The target is a thioredoxin-dependent peroxiredoxin.

Target sequence: MLEKGMKAPEFVLKDKDGNEVSLSDFAGKKVVLYFYPKDSTPGCTKQACGFAGMYDEFIEMDVAVIGVSKDSSASHQRFAEKYNLPFILLSDPELIVIKAYDVWKEKKLYGKTGMGVVRTTYVIDENGIIEEVMPKVKTDTNAADVLNYLRKQQQT

Starting binder sequence: DDLEEVKEELKGYSDEFLEEFQMYLYDFLKKHKDKIGLTEEEIEDLFDFDLSFKESTLETMRIVKKLNPKYFQILKKKMKEMKREFEKRKNQ

The predicted pose of the binder on its target:
Amino acid sequence: MLEKGMKAPEFVLKDKDGNEVSLSDFAGKKVVLYFYPKDSTPGCTKQACGFAGMYDEFIEMDVAVIGVSKDSSASHQRFAEKYNLPFILLSDPELIVIKAYDVWKEKKLYGKTGMGVVRTTYVIDENGIIEEVMPKVKTDTNAADVLNYLRKQQQT
Amino acid sequence: DDLEEVKEELKGYSDEFLEEFQMYLYDFLKKHKDKIGLTEEEIEDLFDFDLSFKESTLETMRIVKKLNPKYFQILKKKMKEMKREFEKRKNQ
């Protein structure tokens, strides 16, 4: 995993509409950048719906929410439409950004092995520096955990 | 065998249906996790491999069959029922 205090790797990826989005587009704002395995799977759906349900609170704090997966822009468009996802979904089919953020790992379960995305959320500060790393997040609580973290940062 | 029957049936299923069935399967596994012998983390991991929906479903059913054949039979029956209901909705 990348660590607190590291400069967040720059990226240019396409959103659900095919428009290019870069990390530097969000200079001056905090970014919640989360990585998930695959659109429309049960855990990914729960996680995305959690962020959608709290989206107004992130907007009130001027915080961008961005999800990244290897799925195509067309897949992201279907996913966002089906579940009314208001935040940005970015397509990384070549795994360039997923690997740069060090979340592409081997998985093992009951004799099954394979590669996959470790469900990870980064909080990137207004200057593009990683300020928090949440590896192996729980789909049911990740959005709330991020929001609680952000609220604590505002209390000082 | 019964797992081979599931494999053959999956060949004819669309990803759209399998997304729906995987949501049911996920909820079913969480509800019955203690009797099947899976943790919540293991249930999350079953669906997060870099696999097609067909292959992910088959591998999940294989693991359930290994751990609890009774629940495998229930899921096999439910998959067929859900497929029939899905086709009725698509033919509207």

All the structures and outcomes here come from computational prediction, and none has been measured in an assay.

## Mutant 1: E19M

When you put E19M into the binder, predicted affinity for the target holds. E19, in the binder's second helix, rests against target S40 and forms a salt bridge with target R78. Methionine gives up the charge but still reaches S40, which suggests the bridge contributes little. The starting design remains the parent.

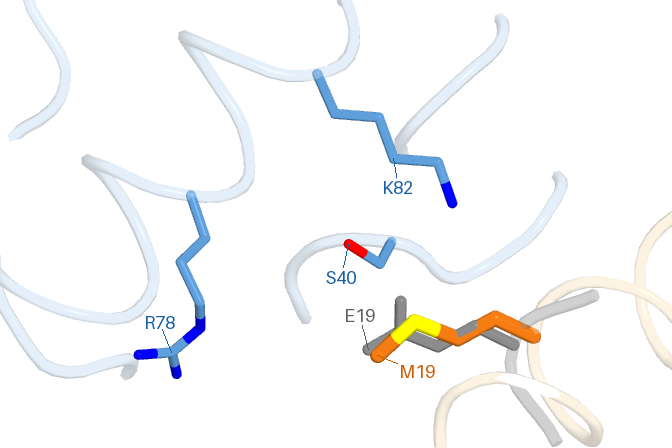
E19M near target S40, R78 and K82, with the old side chain gray, the new one orange and target residues blue. Dashes in these pictures mark polar contacts in a single prediction; a bond that most other predictions lack is treated as absent in the text.

## Mutant 2: Q22N

Our model estimates that Q22N weakens binding. Both amides touch target P42, but asparagine is a methylene shorter and may cover the proline ring less well. Farther off, binder F49 picks up target K108, while binder D50 stops packing against target K70. Q22 stays.

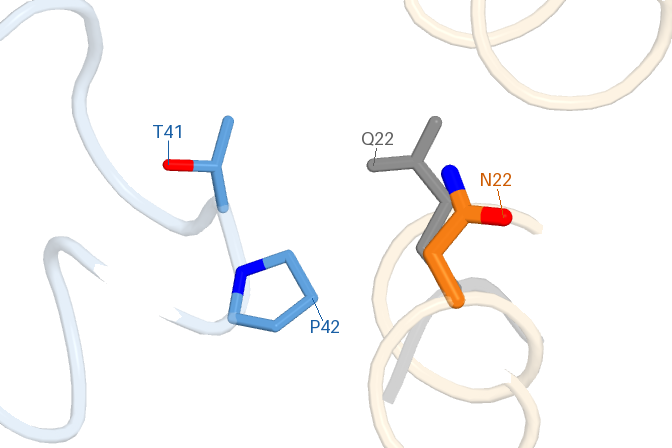
Q22N beside target T41 and P42.

## Mutant 3: K7R, L46A and L51M

The binder with K7R, L46A and L51M is predicted to bind more strongly than the parent. Position 7, in the first helix, has no lasting target contact either way. Alanine at 46, in the third helix, largely lets go of target L109, and methionine at loop position 51 lies against target K112 as leucine did.

The gains appear nearby: binder I63 meets target L109, F49 reaches target K108, and R62 hydrogen-bonds to the backbone of target Y110. Trimming L46 may let this stretch of the target settle closer, though no single mutation can take the credit. All three carry forward in the new parent.

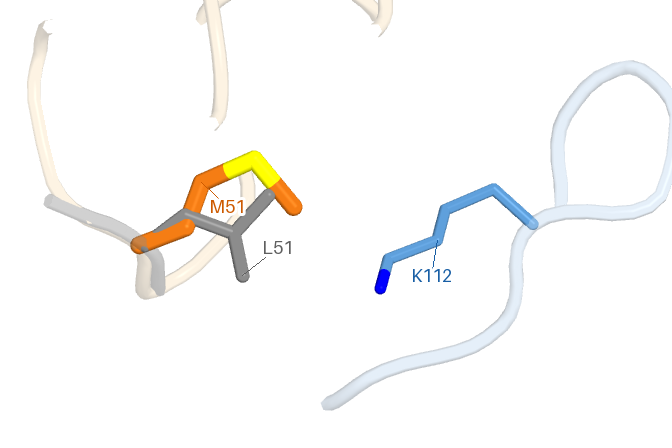
L51M next to target K112.

## Mutant 4: M23G

With M23G in the binder, predicted affinity falls. M23 extends from the second helix onto target P42 and T45, whereas glycine only grazes P42. Binder S56, T60 and I63 gain contacts with target K112, but the E19 bridge to target R78 goes. The likely costs are lost hydrophobic cover and a less stable helix, and M23 is retained.

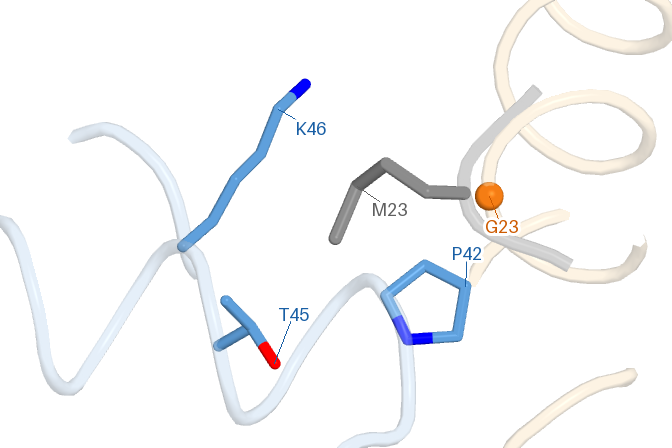
M23G with target P42, T45 and K46.

## Mutant 5: E19I

We estimate that E19I leaves binding about the same. In this parent, E19 pairs with target R78 and K82. Isoleucine can pair with neither, yet it keeps the S40 contact, so packing again seems to be enough here. The parent is unchanged.

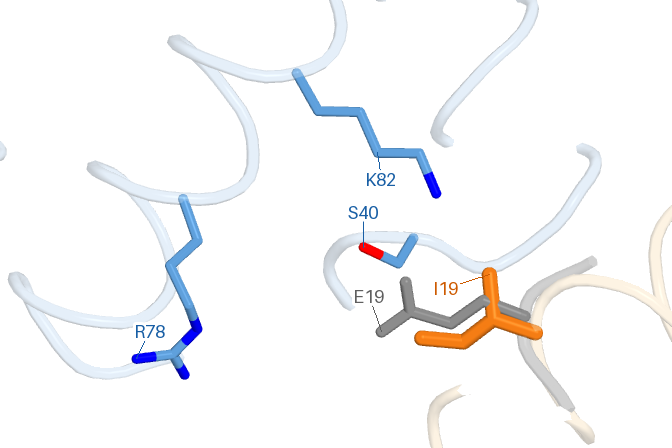
E19I among target S40, R78 and K82.

## Mutant 6: E59N

The E59N binder comes out stronger than the parent in the prediction. Position 59, in the fourth helix, lies against target K112 before and after. You might expect a glutamate to suit a lysine, but the two were only packing, with no salt bridge to lose. The added contact is distant, between binder Y26 and target G43, so the local chemistry doesn't readily explain the gain. This mutant becomes the parent.

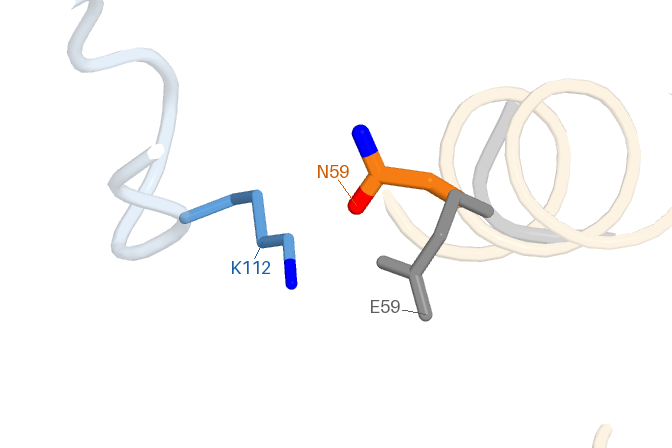
E59N alongside target K112.

## Mutant 7: E19T, G37W and L67Y

When E19T, G37W and L67Y go in together, predicted affinity drops sharply. Threonine only brushes target S40 and K82. Tryptophan at loop position 37 makes hardly more of target Y110 than glycine did, and tyrosine at 67, in the fourth helix, keeps leucine's contact with that ring.

Elsewhere, binder D50 loses its packing on target W104 and its backbone hydrogen bond to target M115, and binder R62 releases Y110. The added bulk may displace this side of the interface, but the mutations can't be separated, and none is kept.

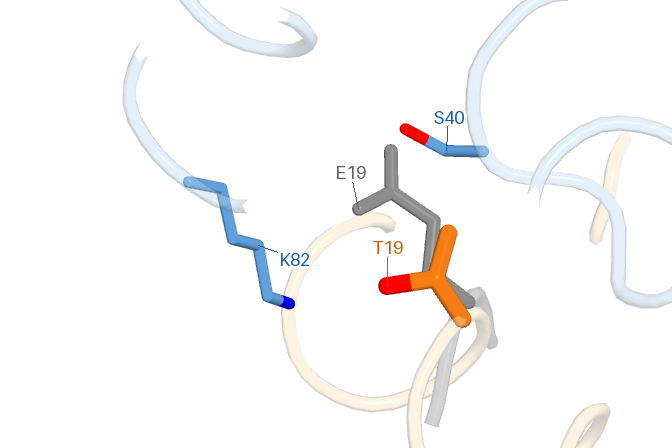
E19T near target S40 and K82.

## Mutant 8: F49V

The model estimates that F49V greatly diminishes binding. F49 sits in the loop after the binder's third helix, its ring against target K107, K108, L109, K112 and G114. Lysine's long aliphatic stem makes a good partner for such a ring. Valine reaches none of these residues and just skims target M115, while binder N59 and R62 also lose their contacts. A short, branched side chain apparently can't fill this site, so F49 stays.

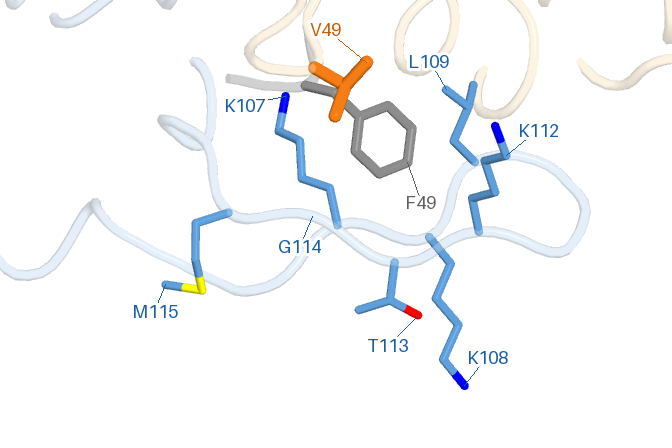
F49V with target K107, K108, L109, K112, T113, G114 and M115.

## Mutant 9: E19D

The binder with E19D is predicted to be far weaker than the parent. Aspartate forms a salt bridge with target K82 but leaves S40, and binder E44 stops packing against target T139. Since methionine and isoleucine were tolerated, reaching S40 probably matters more than carrying a charge. Aspartate is also a poorer helix former. The mutation is dropped.

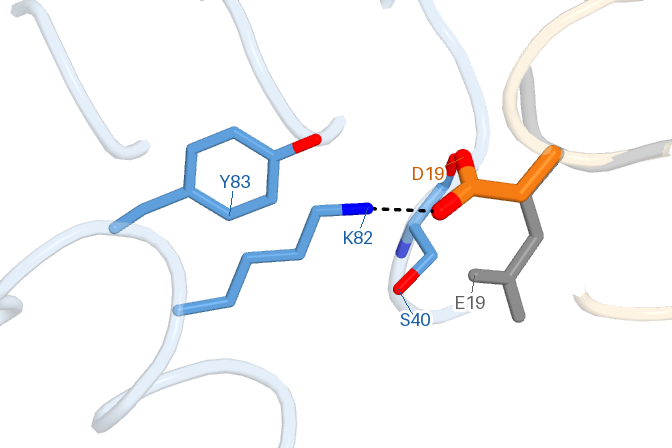
E19D near target S40, K82 and Y83.

## Mutant 10: L38I, E42R and F49H

Put L38I, E42R and F49H into the binder and predicted affinity falls steeply. In the parent, loop residue L38 touches target Y110, and E42 in the third helix touches L109 and Y110; neither replacement holds a contact. Histidine, smaller and more polar than phenylalanine, only grazes target P37, K38, T41 and L109, and the binder shifts on the target. The loss at 49 recalls F49V, although the other mutations may share the blame. The parent stands.

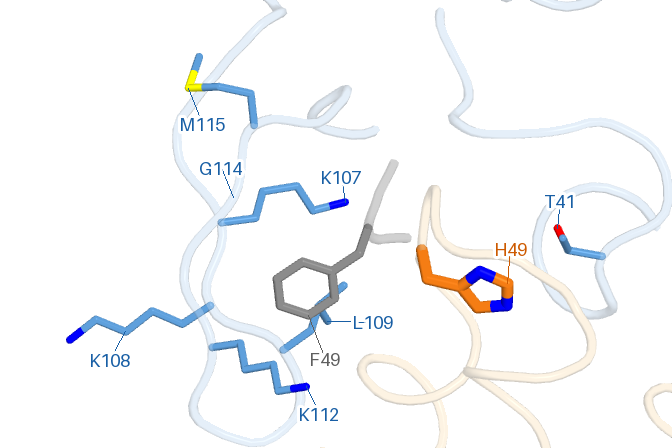
F49H with target T41, K107, K108, L109, K112, G114 and M115.

## Mutant 11: M51L

By our estimate, M51L makes no real difference to binding. The restored leucine lies against target K112 just as methionine does, so either hydrophobic side chain seems to serve. This also hints that L51M was not the main source of the gain in mutant 3. The parent keeps M51.

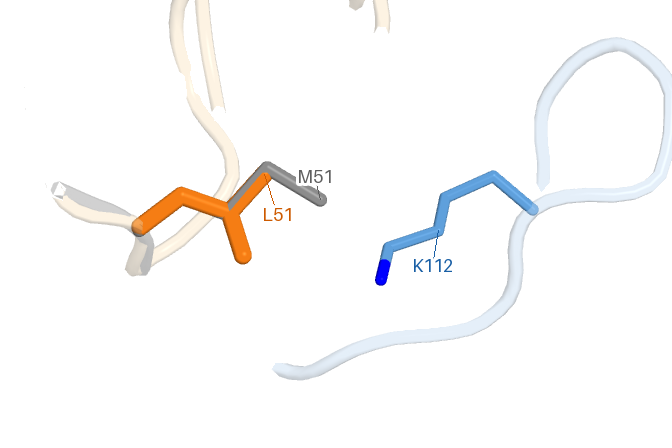
M51L beside target K112.

## Mutant 12: E19F, Y26R and E44V

The binder carrying E19F, Y26R and E44V is predicted to be much weaker than the parent. The model can't place it reliably, so only the old contacts are informative. E19 touches target S40, Y26 covers target P42, G43 and K46, and both Y26 and E44 hydrogen-bond to target T139. Arginine could put a positive charge beside K46, and valine has no polar group for T139. Either might hurt, as might phenylalanine at 19, and all three are discarded.

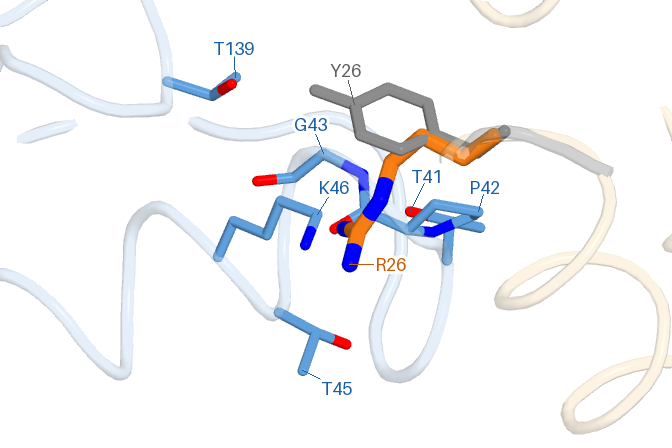
Y26R, with the mutant laid onto the parent's pose, near target T41, P42, G43, T45, K46 and T139.

## Mutant 13: D50I

When you introduce D50I, predicted affinity declines. Binder D50 packs against target K70 and W104, forms a salt bridge with K70, and makes a backbone-to-backbone hydrogen bond with target M115. Isoleucine trades all this for contact with target K112. Because even the backbone bond goes, the aspartate probably helps position the loop. New polar contacts from binder E19, E44 and D48 don't make up the difference, and D50 stays.

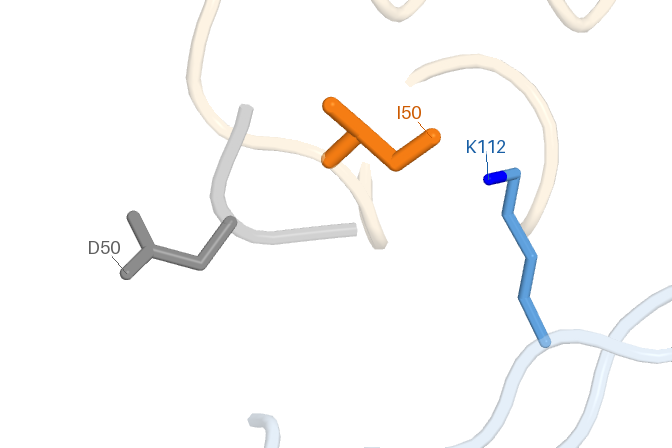
D50I near target K112, with the old binder laid onto the new pose.

## Mutant 14: Q22V

Our model estimates that Q22V cuts binding severely. Valine still touches target P42, but binder Y26 loses target G43 and binder E44 no longer packs against target T139. Both replacements tried here are shorter than glutamine and less favorable in a helix, so Q22 may help seat the second helix at the proper angle. It is retained.

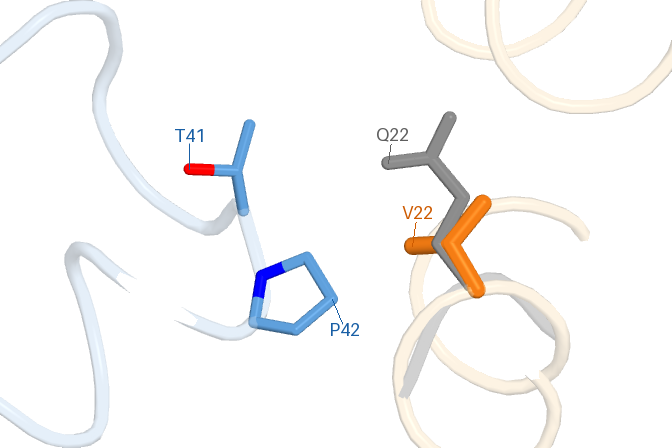
Q22V beside target T41 and P42.

## Mutant 15: F49M

The F49M binder is predicted to be comparable to the parent. Methionine keeps target K107, K112 and G114 and adds T113, while giving up K108 and L109. Binder E44 also comes away from target T139, at no evident cost. Set against valine, this suggests that position 49 needs hydrophobic reach more than an aromatic ring. The parent keeps F49.

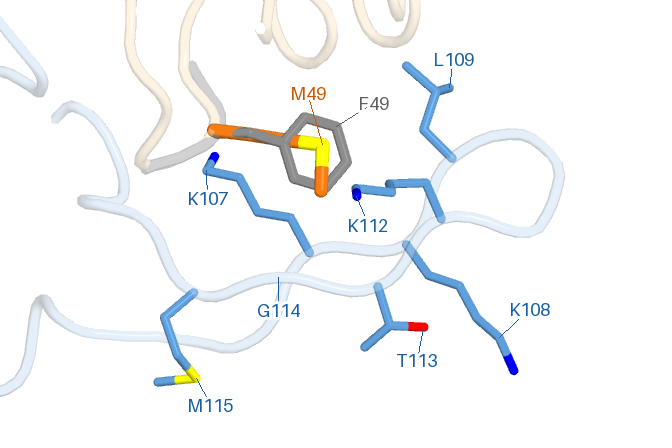
F49M with target K107, K108, L109, K112, T113, G114 and M115.

## Mutant 16: A46T

With A46T in place, predicted affinity is essentially unchanged. Threonine, like alanine, makes only glancing contact with target L109, so there seems to be room for either small side chain. A46 remains.

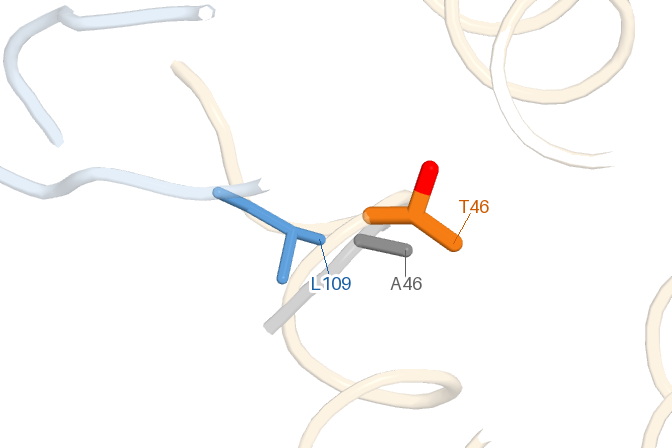
A46T next to target L109.

## Mutant 17: E19T, E42F and D48E

We estimate that E19T, E42F and D48E together reduce binding greatly. Each keeps its target partners: T19 touches S40, F42 lies on L109 and Y110, and E48 touches P37 and pairs with R119. The losses are elsewhere, as binder L38, E44 and N59 stop packing against target Y110, T139 and K112, respectively. A subtle change in seating is possible, but the contacts don't identify the cause. None of these mutations carries forward.

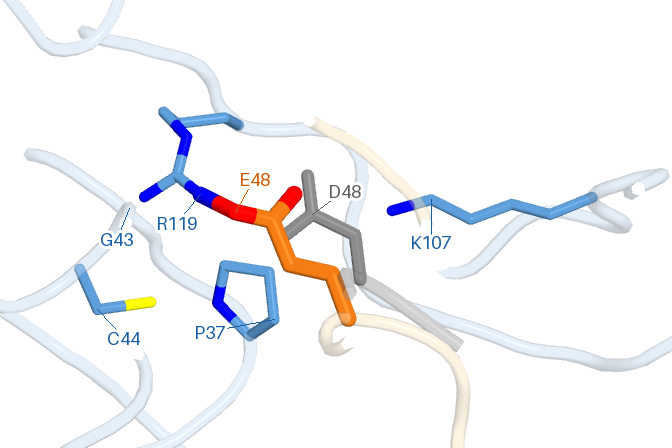
D48E with target P37, G43, C44, K107 and R119.

## The resulting design

The best design is mutant 6, which carries K7R, L46A, L51M and E59N. It has a confidently modelled interface and is predicted to bind better than the starting design.

Final binder sequence: DDLEEVREELKGYSDEFLEEFQMYLYDFLKKHKDKIGLTEEEIEDAFDFDMSFKESTLNTMRIVKKLNPKYFQILKKKMKEMKREFEKRKNQ

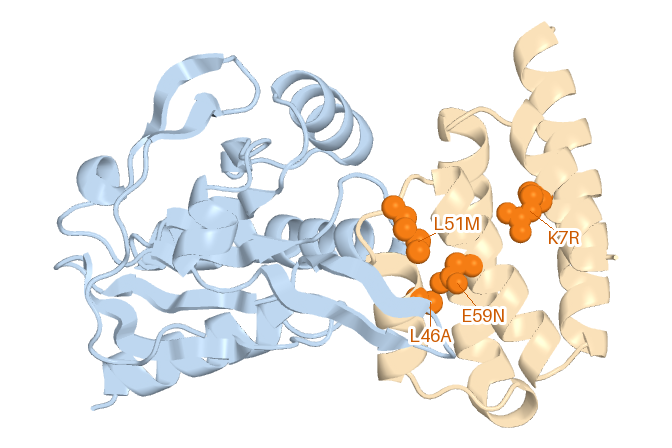
The final complex, with the target pale blue, the binder pale orange and the side chains that differ from the start as orange spheres.

## What this target wants

Around target S40 to K46, the predictions favor a well-seated helix with glutamine at binder position 22 and methionine at 23, both against P42. Y26 lies alongside them, though it was never changed alone. Position 19 accepts glutamate, methionine or isoleucine, all of which reach S40.

Along target K107 to M115, they favor a large hydrophobic side chain at binder position 49, either phenylalanine or methionine, followed by aspartate at 50 to pair with target K70. Methionine or leucine suits 51, alanine or threonine fits at 46, and asparagine is preferred to glutamate at 59.

The predictions argue against shortening binder residues 22, 23 or 49, placing aspartate at 19, or swapping D50 for isoleucine. A new salt bridge is no guarantee of better modelled binding, and target lysines such as K112 are worth treating as surfaces to pack against.